Side chain substitutions in a minibinder against a Xanthomonas Rap1a domain protein

The target is a Rap1a immunity protein domain-containing protein from Xanthomonas.

Target sequence, possibly one domain of the protein: MTSHRTWLALPLLAALSSNSAARPPAGPWDLNGHQLLEAPLDGSLAADLGPQQPQELRVMVSSRTAAAYMLGIAAGSEGARWCRPAGQSGPPNVQALVADLVALPDARLDERASDLVVQALAKRYPCKSAPRRASR

Starting binder sequence: MKVEIVKKEDGSARIYINGEPVAIVYKKEDDTYASYRDPEPDEEGRLTYPILVRKNGKKVVLTFPDDSSSEEVEKVLKEVLGL

Computed backbone of the complex, before any changes:
């Protein structure tokens, strides 16, 4: 982990403007786990409200944005990566997903938030007969 | 449950719960908290009220079932949040 291969000494490579959270996520929608968990606390997903809005509003908007982010990931991955339990018709429990992510080691939170959310969903709501792996 | 809590000029807080939005205020850097204002059913169908708290740099999710005592929840929140 030091050095990183000095690959940086390679001759080429395009100009990159990187945005480094702890991992190399691409753009503002590609949060890592740290950013997703901080949003309800610091209002960072509501920065466009402007500096004159009360902090409470910023935190509330950011918190709801983070929840919608997680629910969107759940909707896009249902059936393929996690399966809704029989008889359950509501959305996944967002607070349970947050608790799962909070319980991860800090280094894991450097990973892409969408991957972490899907993994938490799959752990809580596994698909009944995993198509390609029979043994679990 | 009902809860409520108080607002302070500077080290402000809010909360509420059955009366409405749980909004959390303040302490910019070290201890900030936010709540998911909507109760969500757990896997047994009981409504629960979650609050995400940062304390000493660590995040904790507090979860209160809807049948909790208002006074007990208020006590826990005051202690955890330093209110």
């Amino acid at each position: 982990m030091t050095s990183h291969r000095t690959w940086l000494a390679l001759p080429l490579l395009a100009a990159l403007s990187s945005n480094s959270a702890a991992r190399p996520p691409a753009g503002p929608w590609d949060l890592n786990g740290h950013q997703l968990l901080e949003a309800p606390l610091d209002g960072s997903l509501a920065a466009d409200l402007g500096p004159q809005q009360p902090q409470e509003l910023r935190v509330m908007v950011s918190s709801r944005t983070a929840a919608a982010y997680m629910l969107g990931i759940a909707a896009g991955s249902e059936g393929a990566r996690w399966c809704r339990p029989a008889g359950q018709s509501g959305p996944p429990n967002v607070q349970a997903l947050v608790a799962d992510l909070v319980a991860l080691p800090d280094a894991r939170l450097d990973e892409r938030a969408s991957d972490l959310v899907v993994q938490a969903l799959a752990k809580r709501y596994p698909c009944k007969s995993a198509p390609r792996r029979a043994s679990r | 449950m009902k809860v409520e809590i108080v607002k302070k000029e500077d080290g402000s807080a809010r909360i509420y719960i059955n009366g409405e939005p749980v909004a959390i205020v303040y302490k910019k850097e070290d201890d900030t908290y936010a709540s998911y204002r909507d109760p969500e059913p757990d896997e047994e169908g009981r409504l629960t009220y979650p609050i995400l708290v940062r304390k000493n740099g660590k995040k904790v999710v507090l979860t209160f079932p809807d049948d909790s005592s208002s006074e007990e929840v208020e006590k826990v929140l005051k202690e955890v949040l330093g209110l």

Every structure and outcome here comes from computation, and none has been measured in an experiment.

Round 1. Does arginine in place of the binder's Tyr36 help or hurt binding?

Result: It is predicted to hurt, so the starting design remains the current lead. This loop tyrosine rests against the target's Val94, whereas the arginine cannot be placed reliably. A flexible, charged chain is probably a poor replacement for an aromatic ring beside a nonpolar surface.

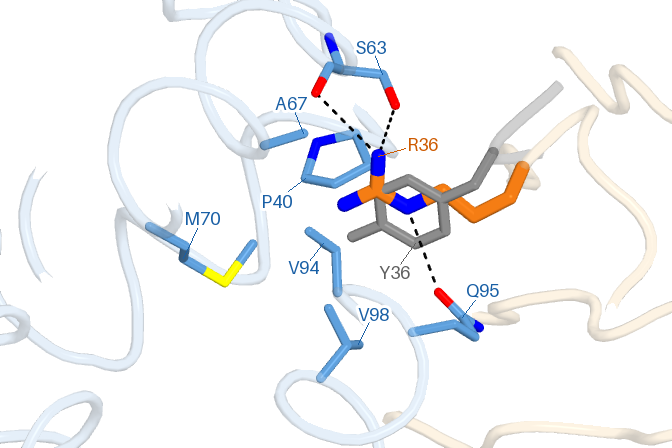
Arginine (orange) in place of binder Tyr36 (gray), with target residues in blue, including Ser63, Val94 and Val98. Throughout, dashed lines are the polar contacts of just the one model drawn; the description keeps to bonds found in a majority of the models.

Round 2. Is there a gain, a loss or no change from tryptophan in place of the binder's Ala34?

Result: A predicted loss. The alanine, on the first strand, fits against the target's Pro40 and Leu41. The tryptophan's position is uncertain, but a site that accommodates a methyl group may lack room for a double ring. Alanine stays.

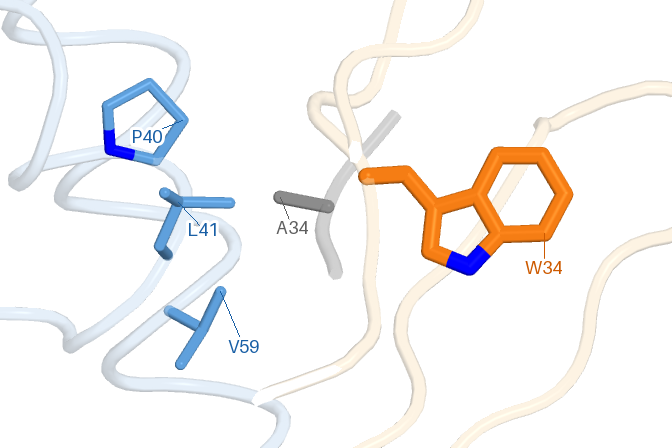
Tryptophan in place of binder Ala34, with target Pro40, Leu41 and Val59.

Round 3. Is lysine in place of the binder's Glu43 an improvement over the current lead?

Result: No, it is modelled as a step backward and is dropped. The loop glutamate forms a salt bridge with the target's Arg124, while the lysine has no dependable placement. Reversing the charge plausibly turns attraction into repulsion.

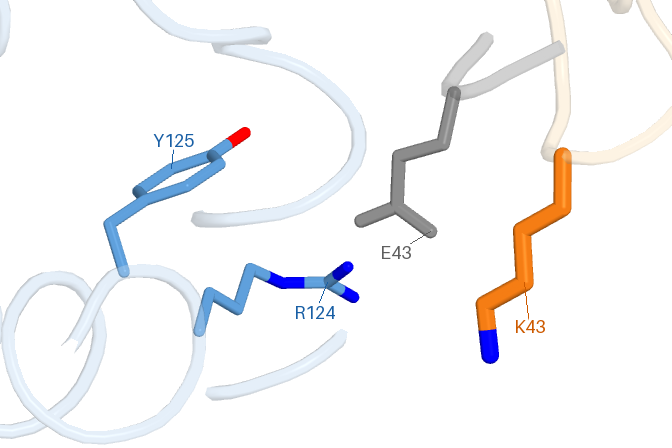
Lysine in place of binder Glu43, with target Arg124 and Tyr125.

Round 4. Should phenylalanine in place of the binder's Arg37 be considered a downgrade?

Result: No, it is a predicted upgrade and becomes the current lead. Arginine on this loop holds a positive charge near the target's Arg64. The neutral ring instead lies against the target's Pro40, Ser63, Ala67 and Val98, and binder Glu40 gains a hydrogen bond to target Gln95. Relief of charge repulsion is a likely cause, so the ring's new contacts need not be the source of the gain.

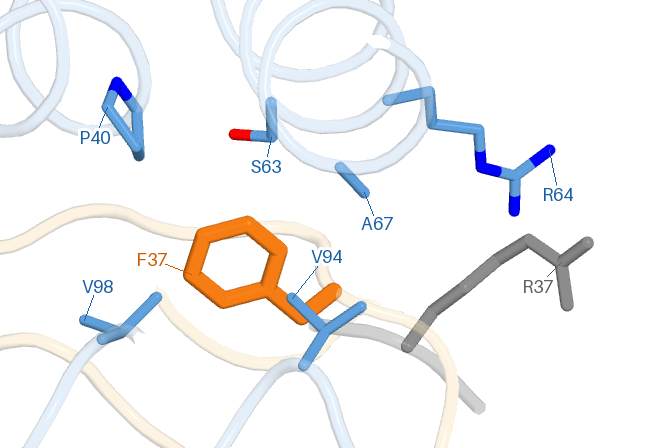
Phenylalanine in place of binder Arg37, with target Pro40, Ser63, Arg64 and Ala67.

Round 5. With glutamine in place of its Glu40, does the binder attach better?

Result: No, it is expected to attach about as before, and glutamate stays. From the second strand, glutamate touches the target's Asn93, Val94 and Gln95, hydrogen bonding to the latter two. Glutamine gives up Gln95 but bonds to the target backbone at Pro92 and Val94. Its amide can both donate and accept hydrogen bonds, which may make the trade an even one.

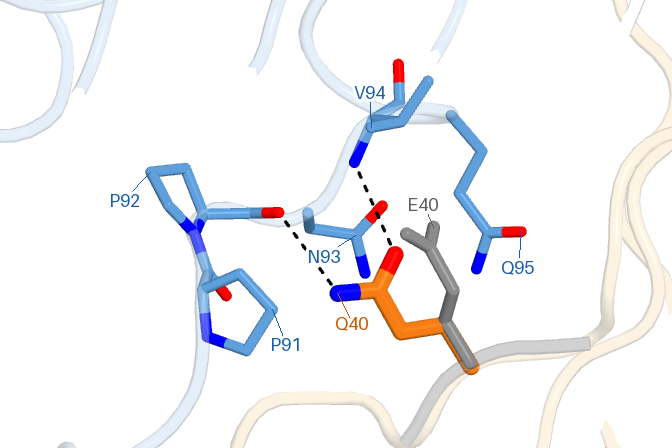
Glutamine in place of binder Glu40, with the target stretch from Pro91 to Gln95.

Round 6. Do asparagine in place of the binder's Ser35 and glutamine in place of its Glu40 together help or hurt?

Result: They hurt predicted binding, and neither is kept. Ser35, on the first strand, only grazes the target's Pro40 and Ser63, while asparagine hydrogen bonds to Ser63. Glutamine again bonds to the target backbone at Pro92 and Val94. Since glutamine alone makes little difference, suspicion falls on the asparagine or the combination. The new hydrogen bond does not explain the decline.

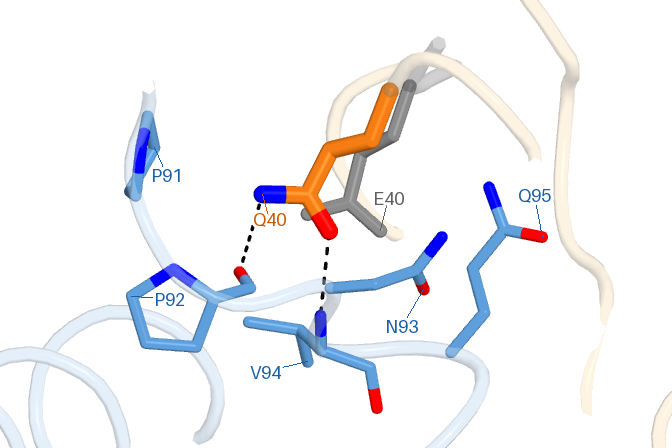
Glutamine in place of binder Glu40 in the paired variant, with target Pro92, Asn93 and Val94.

Round 7. Gain, loss or no change from leucine in place of the binder's Arg14?

Result: Essentially no change in the prediction, so arginine stays. Both side chains reach from a loop to touch the target's Glu56, but only arginine forms a salt bridge. In the variant, binder Ile24 also meets target Gln55. The bridge seems to add little, as is common when water competes for the charges.

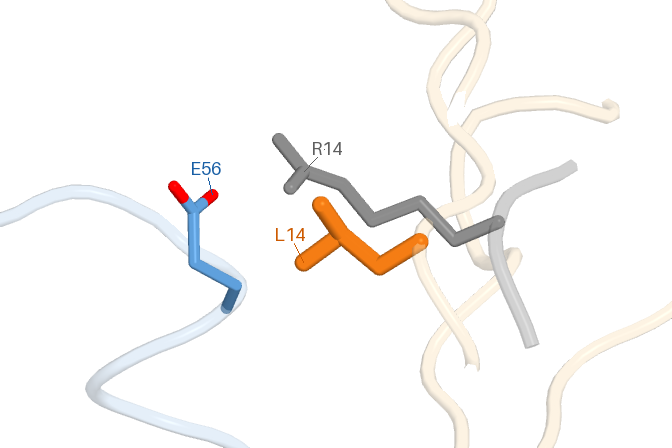
Leucine in place of binder Arg14, with target Glu56.

Round 8. Does arginine in place of the binder's Lys59 improve on the current lead?

Result: Yes, it is a computed improvement and is carried forward. On the fourth strand, either residue lies along the target's Leu37, Glu38, Leu41 and Val102 and forms a salt bridge with Glu38. Nearby, binder Val61 now reaches target Val102. Arginine's broad, flat charged group may fit better, although such similar contacts leave the reason open.

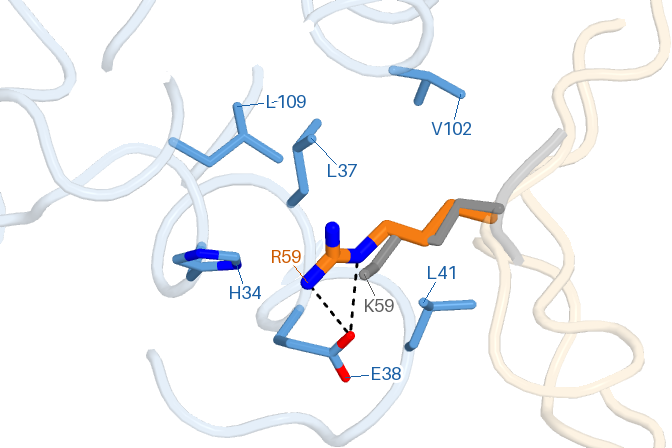
Arginine in place of binder Lys59, with target Leu37, Glu38, Leu41 and Val102.

Round 9. Does alanine in place of the binder's Leu52 count as a downgrade?

Result: Yes, a large predicted downgrade, and leucine is retained. From the third strand, leucine covers the target's Pro40, Leu41 and Val98, whereas alanine hardly reaches Leu41. Binder Val61 also loses target Val102, though binder Ile24 picks up target Gln55. Shortening the side chain probably leaves a hollow in the hydrophobic center of the interface.

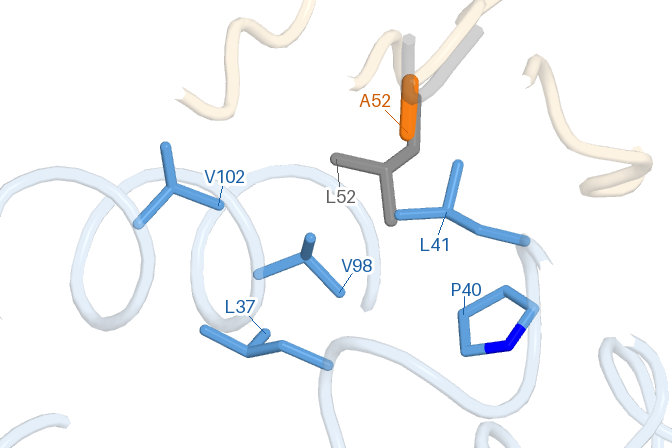
Alanine in place of binder Leu52, with target Pro40, Leu41 and Val98.

Round 10. Does the binder attach better with serine in place of its Phe37?

Result: No, modelled binding is about as before, and phenylalanine stays. The ring's contacts with the target's Pro40, Ala67, Val94 and Val98 give way to serine touching Gln95. Binder Thr48 loses its hydrogen bond to target Gln95, and binder Val61 parts from target Val102. That a small polar residue does as well suggests that round 4 succeeds mainly by removing the arginine.

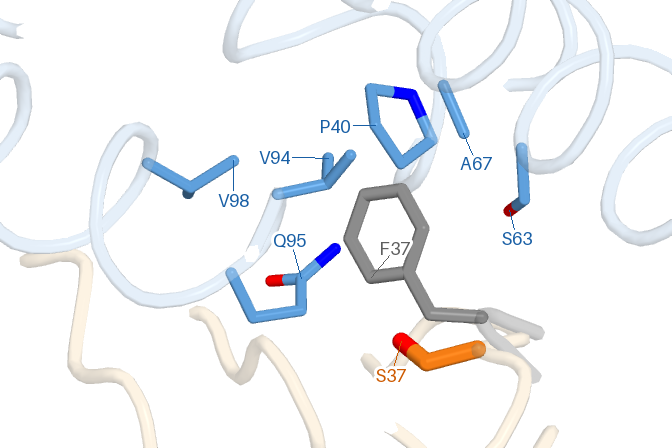
Serine in place of binder Phe37, with target Pro40, Ala67, Val94 and Gln95.

Round 11. Does methionine in place of the binder's Arg54 help or hurt?

Result: It hurts computed binding, so arginine remains. Both residues touch the target's Leu41 from the third strand, but methionine cannot make the salt bridge to target Glu38. Binder Arg59 also slips off Leu41. Unlike the charge at binder position 14, this one appears to matter.

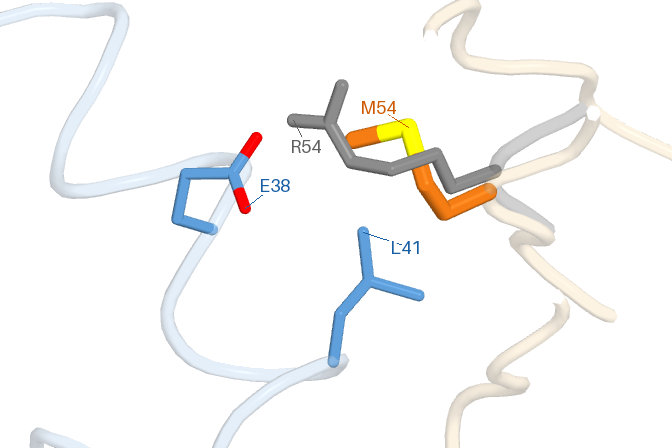
Methionine in place of binder Arg54, with target Glu38 and Leu41.

Round 12. Does tyrosine in place of the binder's Arg59 bring a gain, a loss or no change?

Result: A predicted loss, and it is set aside. Tyrosine still meets the target's Leu37, Glu38, Leu41 and Val102, but a hydrogen bond replaces the salt bridge to Glu38. Elsewhere, binder Glu40 gains a hydrogen bond to target Asn93, and binder Val61 loses target Ala99. As in round 11, Glu38 seems to prefer a positive partner.

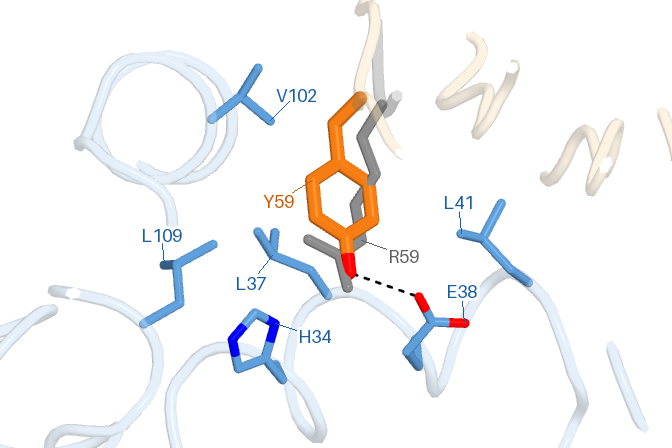
Tyrosine in place of binder Arg59, with target Leu37, Glu38, Leu41 and Val102.

Round 13. Is threonine in place of the binder's Arg14 an improvement?

Result: No, it is predicted to be on par, leaving the current lead unchanged. The salt bridge to the target's Glu56 disappears, and threonine makes no lasting contact of its own. Binder Tyr36 also loses its contact with target Met60 and its backbone hydrogen bond to target Ser63. Together with the leucine variant, this points to a tolerant position.

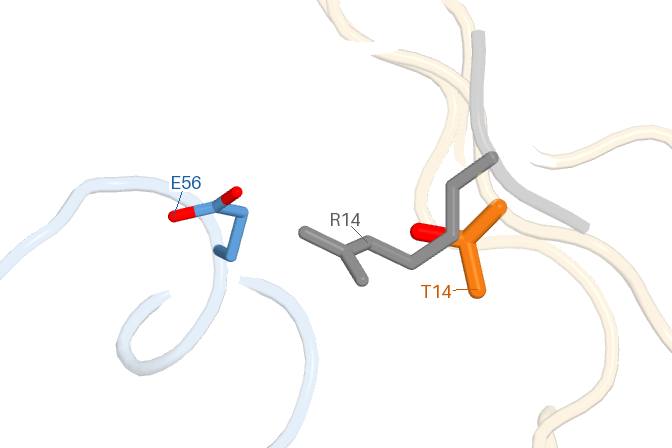
Threonine in place of binder Arg14, with target Glu56.

Round 14. Should tyrosine in place of the binder's Ser35 be seen as a downgrade?

Result: Yes, a computed downgrade, so serine stays. In the current lead, serine sits against the target's Pro40, and tyrosine keeps that contact while adding target Ser63. The contacts alone do not account for the loss, but with the asparagine of round 6 they suggest that larger side chains fit poorly here.

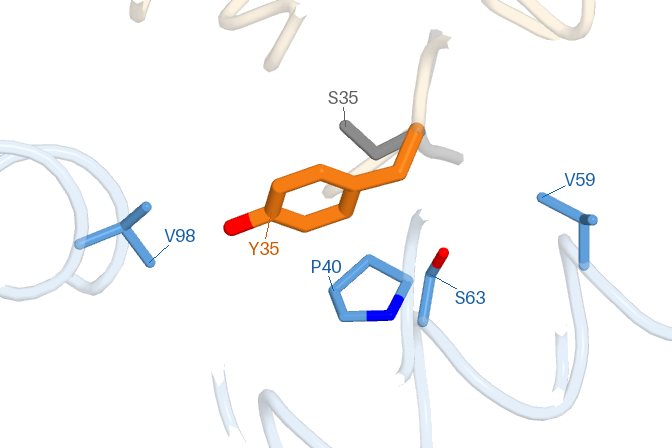
Tyrosine in place of binder Ser35, with target Pro40, Val59, Ser63 and Val98.

Round 15. With tyrosine in place of its Ile24, does the binder attach better than before?

Result: Yes, it is predicted to attach better and becomes the current lead. The loop isoleucine touches only the target's Glu56, while tyrosine spans Gln55, Glu56 and Val59. Binder Phe37 loses target Val94. The broad ring probably helps by covering a full turn of the target helix.

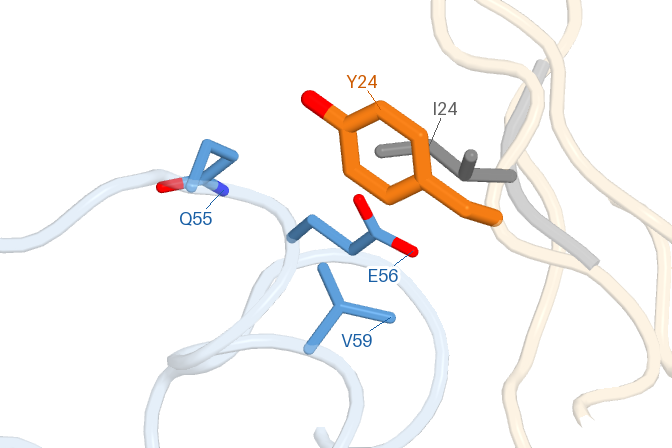
Tyrosine in place of binder Ile24, with target Gln55, Glu56 and Val59.

Round 16. Do lysine in place of the binder's Tyr33 and alanine in place of its Val61 help or hurt?

Result: Together they help predicted binding, and both are carried forward. On the first strand, lysine keeps tyrosine's contact with the target's Leu41 but not Asp42. On the fourth, alanine keeps valine's contact with the target's Ala99 but not Val102. The backbone of binder Leu62 gains a hydrogen bond to target Gln95 as binder Thr48 loses one, and binder Tyr26 lets go of target Gln55. A smaller residue at 61 may let the strand settle closer, but neither substitution is tested alone, so neither can take the credit.

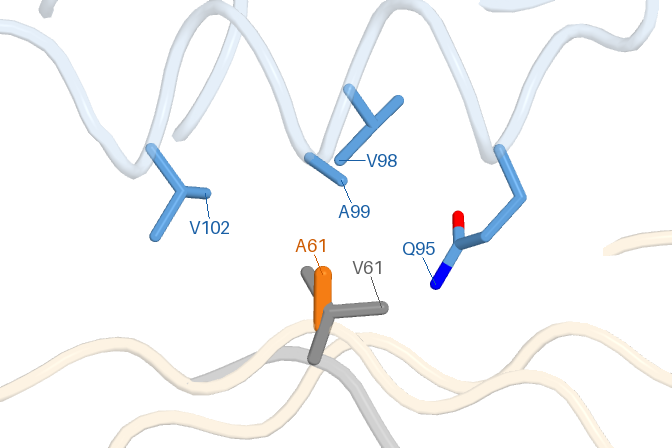
Alanine in place of binder Val61, with target Gln95, Val98, Ala99 and Val102.

Round 17. Gain, loss or no change from methionine in place of the binder's Ala34?

Result: A modelled loss, and alanine is kept. Either residue only brushes the target's Pro40, Leu41 and Val59, and binder Tyr26 regains contact with target Gln55. These contacts offer no clear explanation, though the outcome agrees with round 2 in favoring a small residue.

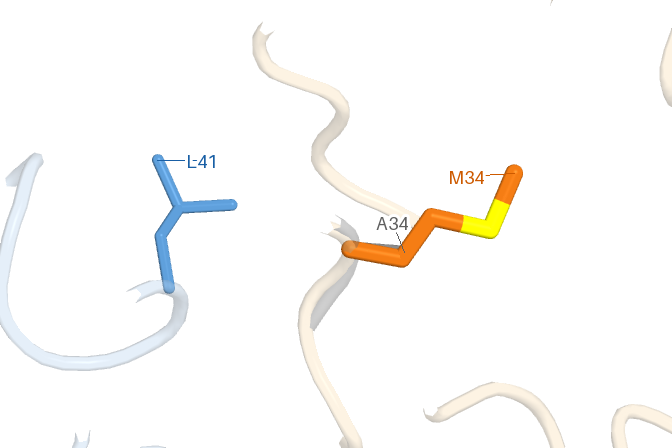
Methionine in place of binder Ala34, with target Leu41.

Round 18. Do asparagine in place of the binder's Tyr36 and tyrosine in place of its Ala61 improve on the current lead?

Result: No, they are a large predicted step backward and are dropped. Tyr36 hydrogen bonds to the target's Glu56 and lies across Glu56, Val59 and Met60, while asparagine retains only the backbone bond to target Ser63. The new Tyr61 meets the target's Gln95, Val98, Ala99 and Val102, and binder Ser35 and Phe37 gain contacts too. However, binder Leu52 loses target Val98, and binder Leu62 loses its backbone bond to Gln95. The missing ring at 36, added bulk at 61, or both could be responsible.

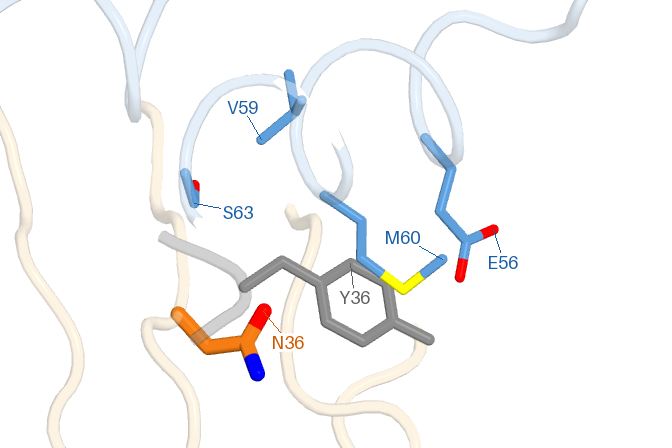
Asparagine in place of binder Tyr36, with target Glu56, Val59, Met60 and Ser63.

Which design comes out best? It is the one from round 16, which differs from the start by Tyr24, Lys33, Phe37, Arg59 and Ala61. It is predicted to bind far better than the starting design, and its interface is modelled with confidence.

Its sequence: MKVEIVKKEDGSARIYINGEPVAYVYKKEDDTKASYFDPEPDEEGRLTYPILVRKNGKRVALTFPDDSSSEEVEKVLKEVLGL

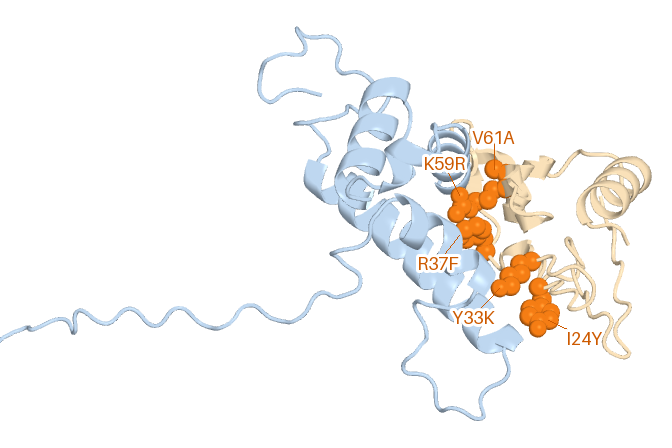
The whole final complex, with the target pale blue, the binder pale orange and side chains that differ from the start as orange spheres.

What does this target want from a binder? The predictions favor a substantial hydrophobic side chain at binder position 52, where leucine covers the target's Pro40, Leu41 and Val98. Beside it, they favor positive charges at 54 and 59 to pair with target Glu38, with arginine ahead of lysine at 59. They also favor tyrosines at binder positions 24 and 36, along the target helix bearing Glu56 and Val59, and small residues at 34 and 35. Binder Lys33 and Ala61 are supported only as a pair.

The predictions argue against enlarging binder positions 34 and 35, trimming Leu52, placing arginine at 36 or 37, or turning Glu43 into lysine. Binder position 14 tolerates leucine or threonine, 40 accepts glutamine, and 37, near the target's Arg64, does about as well with serine as with phenylalanine. Across these variants, suitable size and charge are better guides to predicted binding than added contacts alone.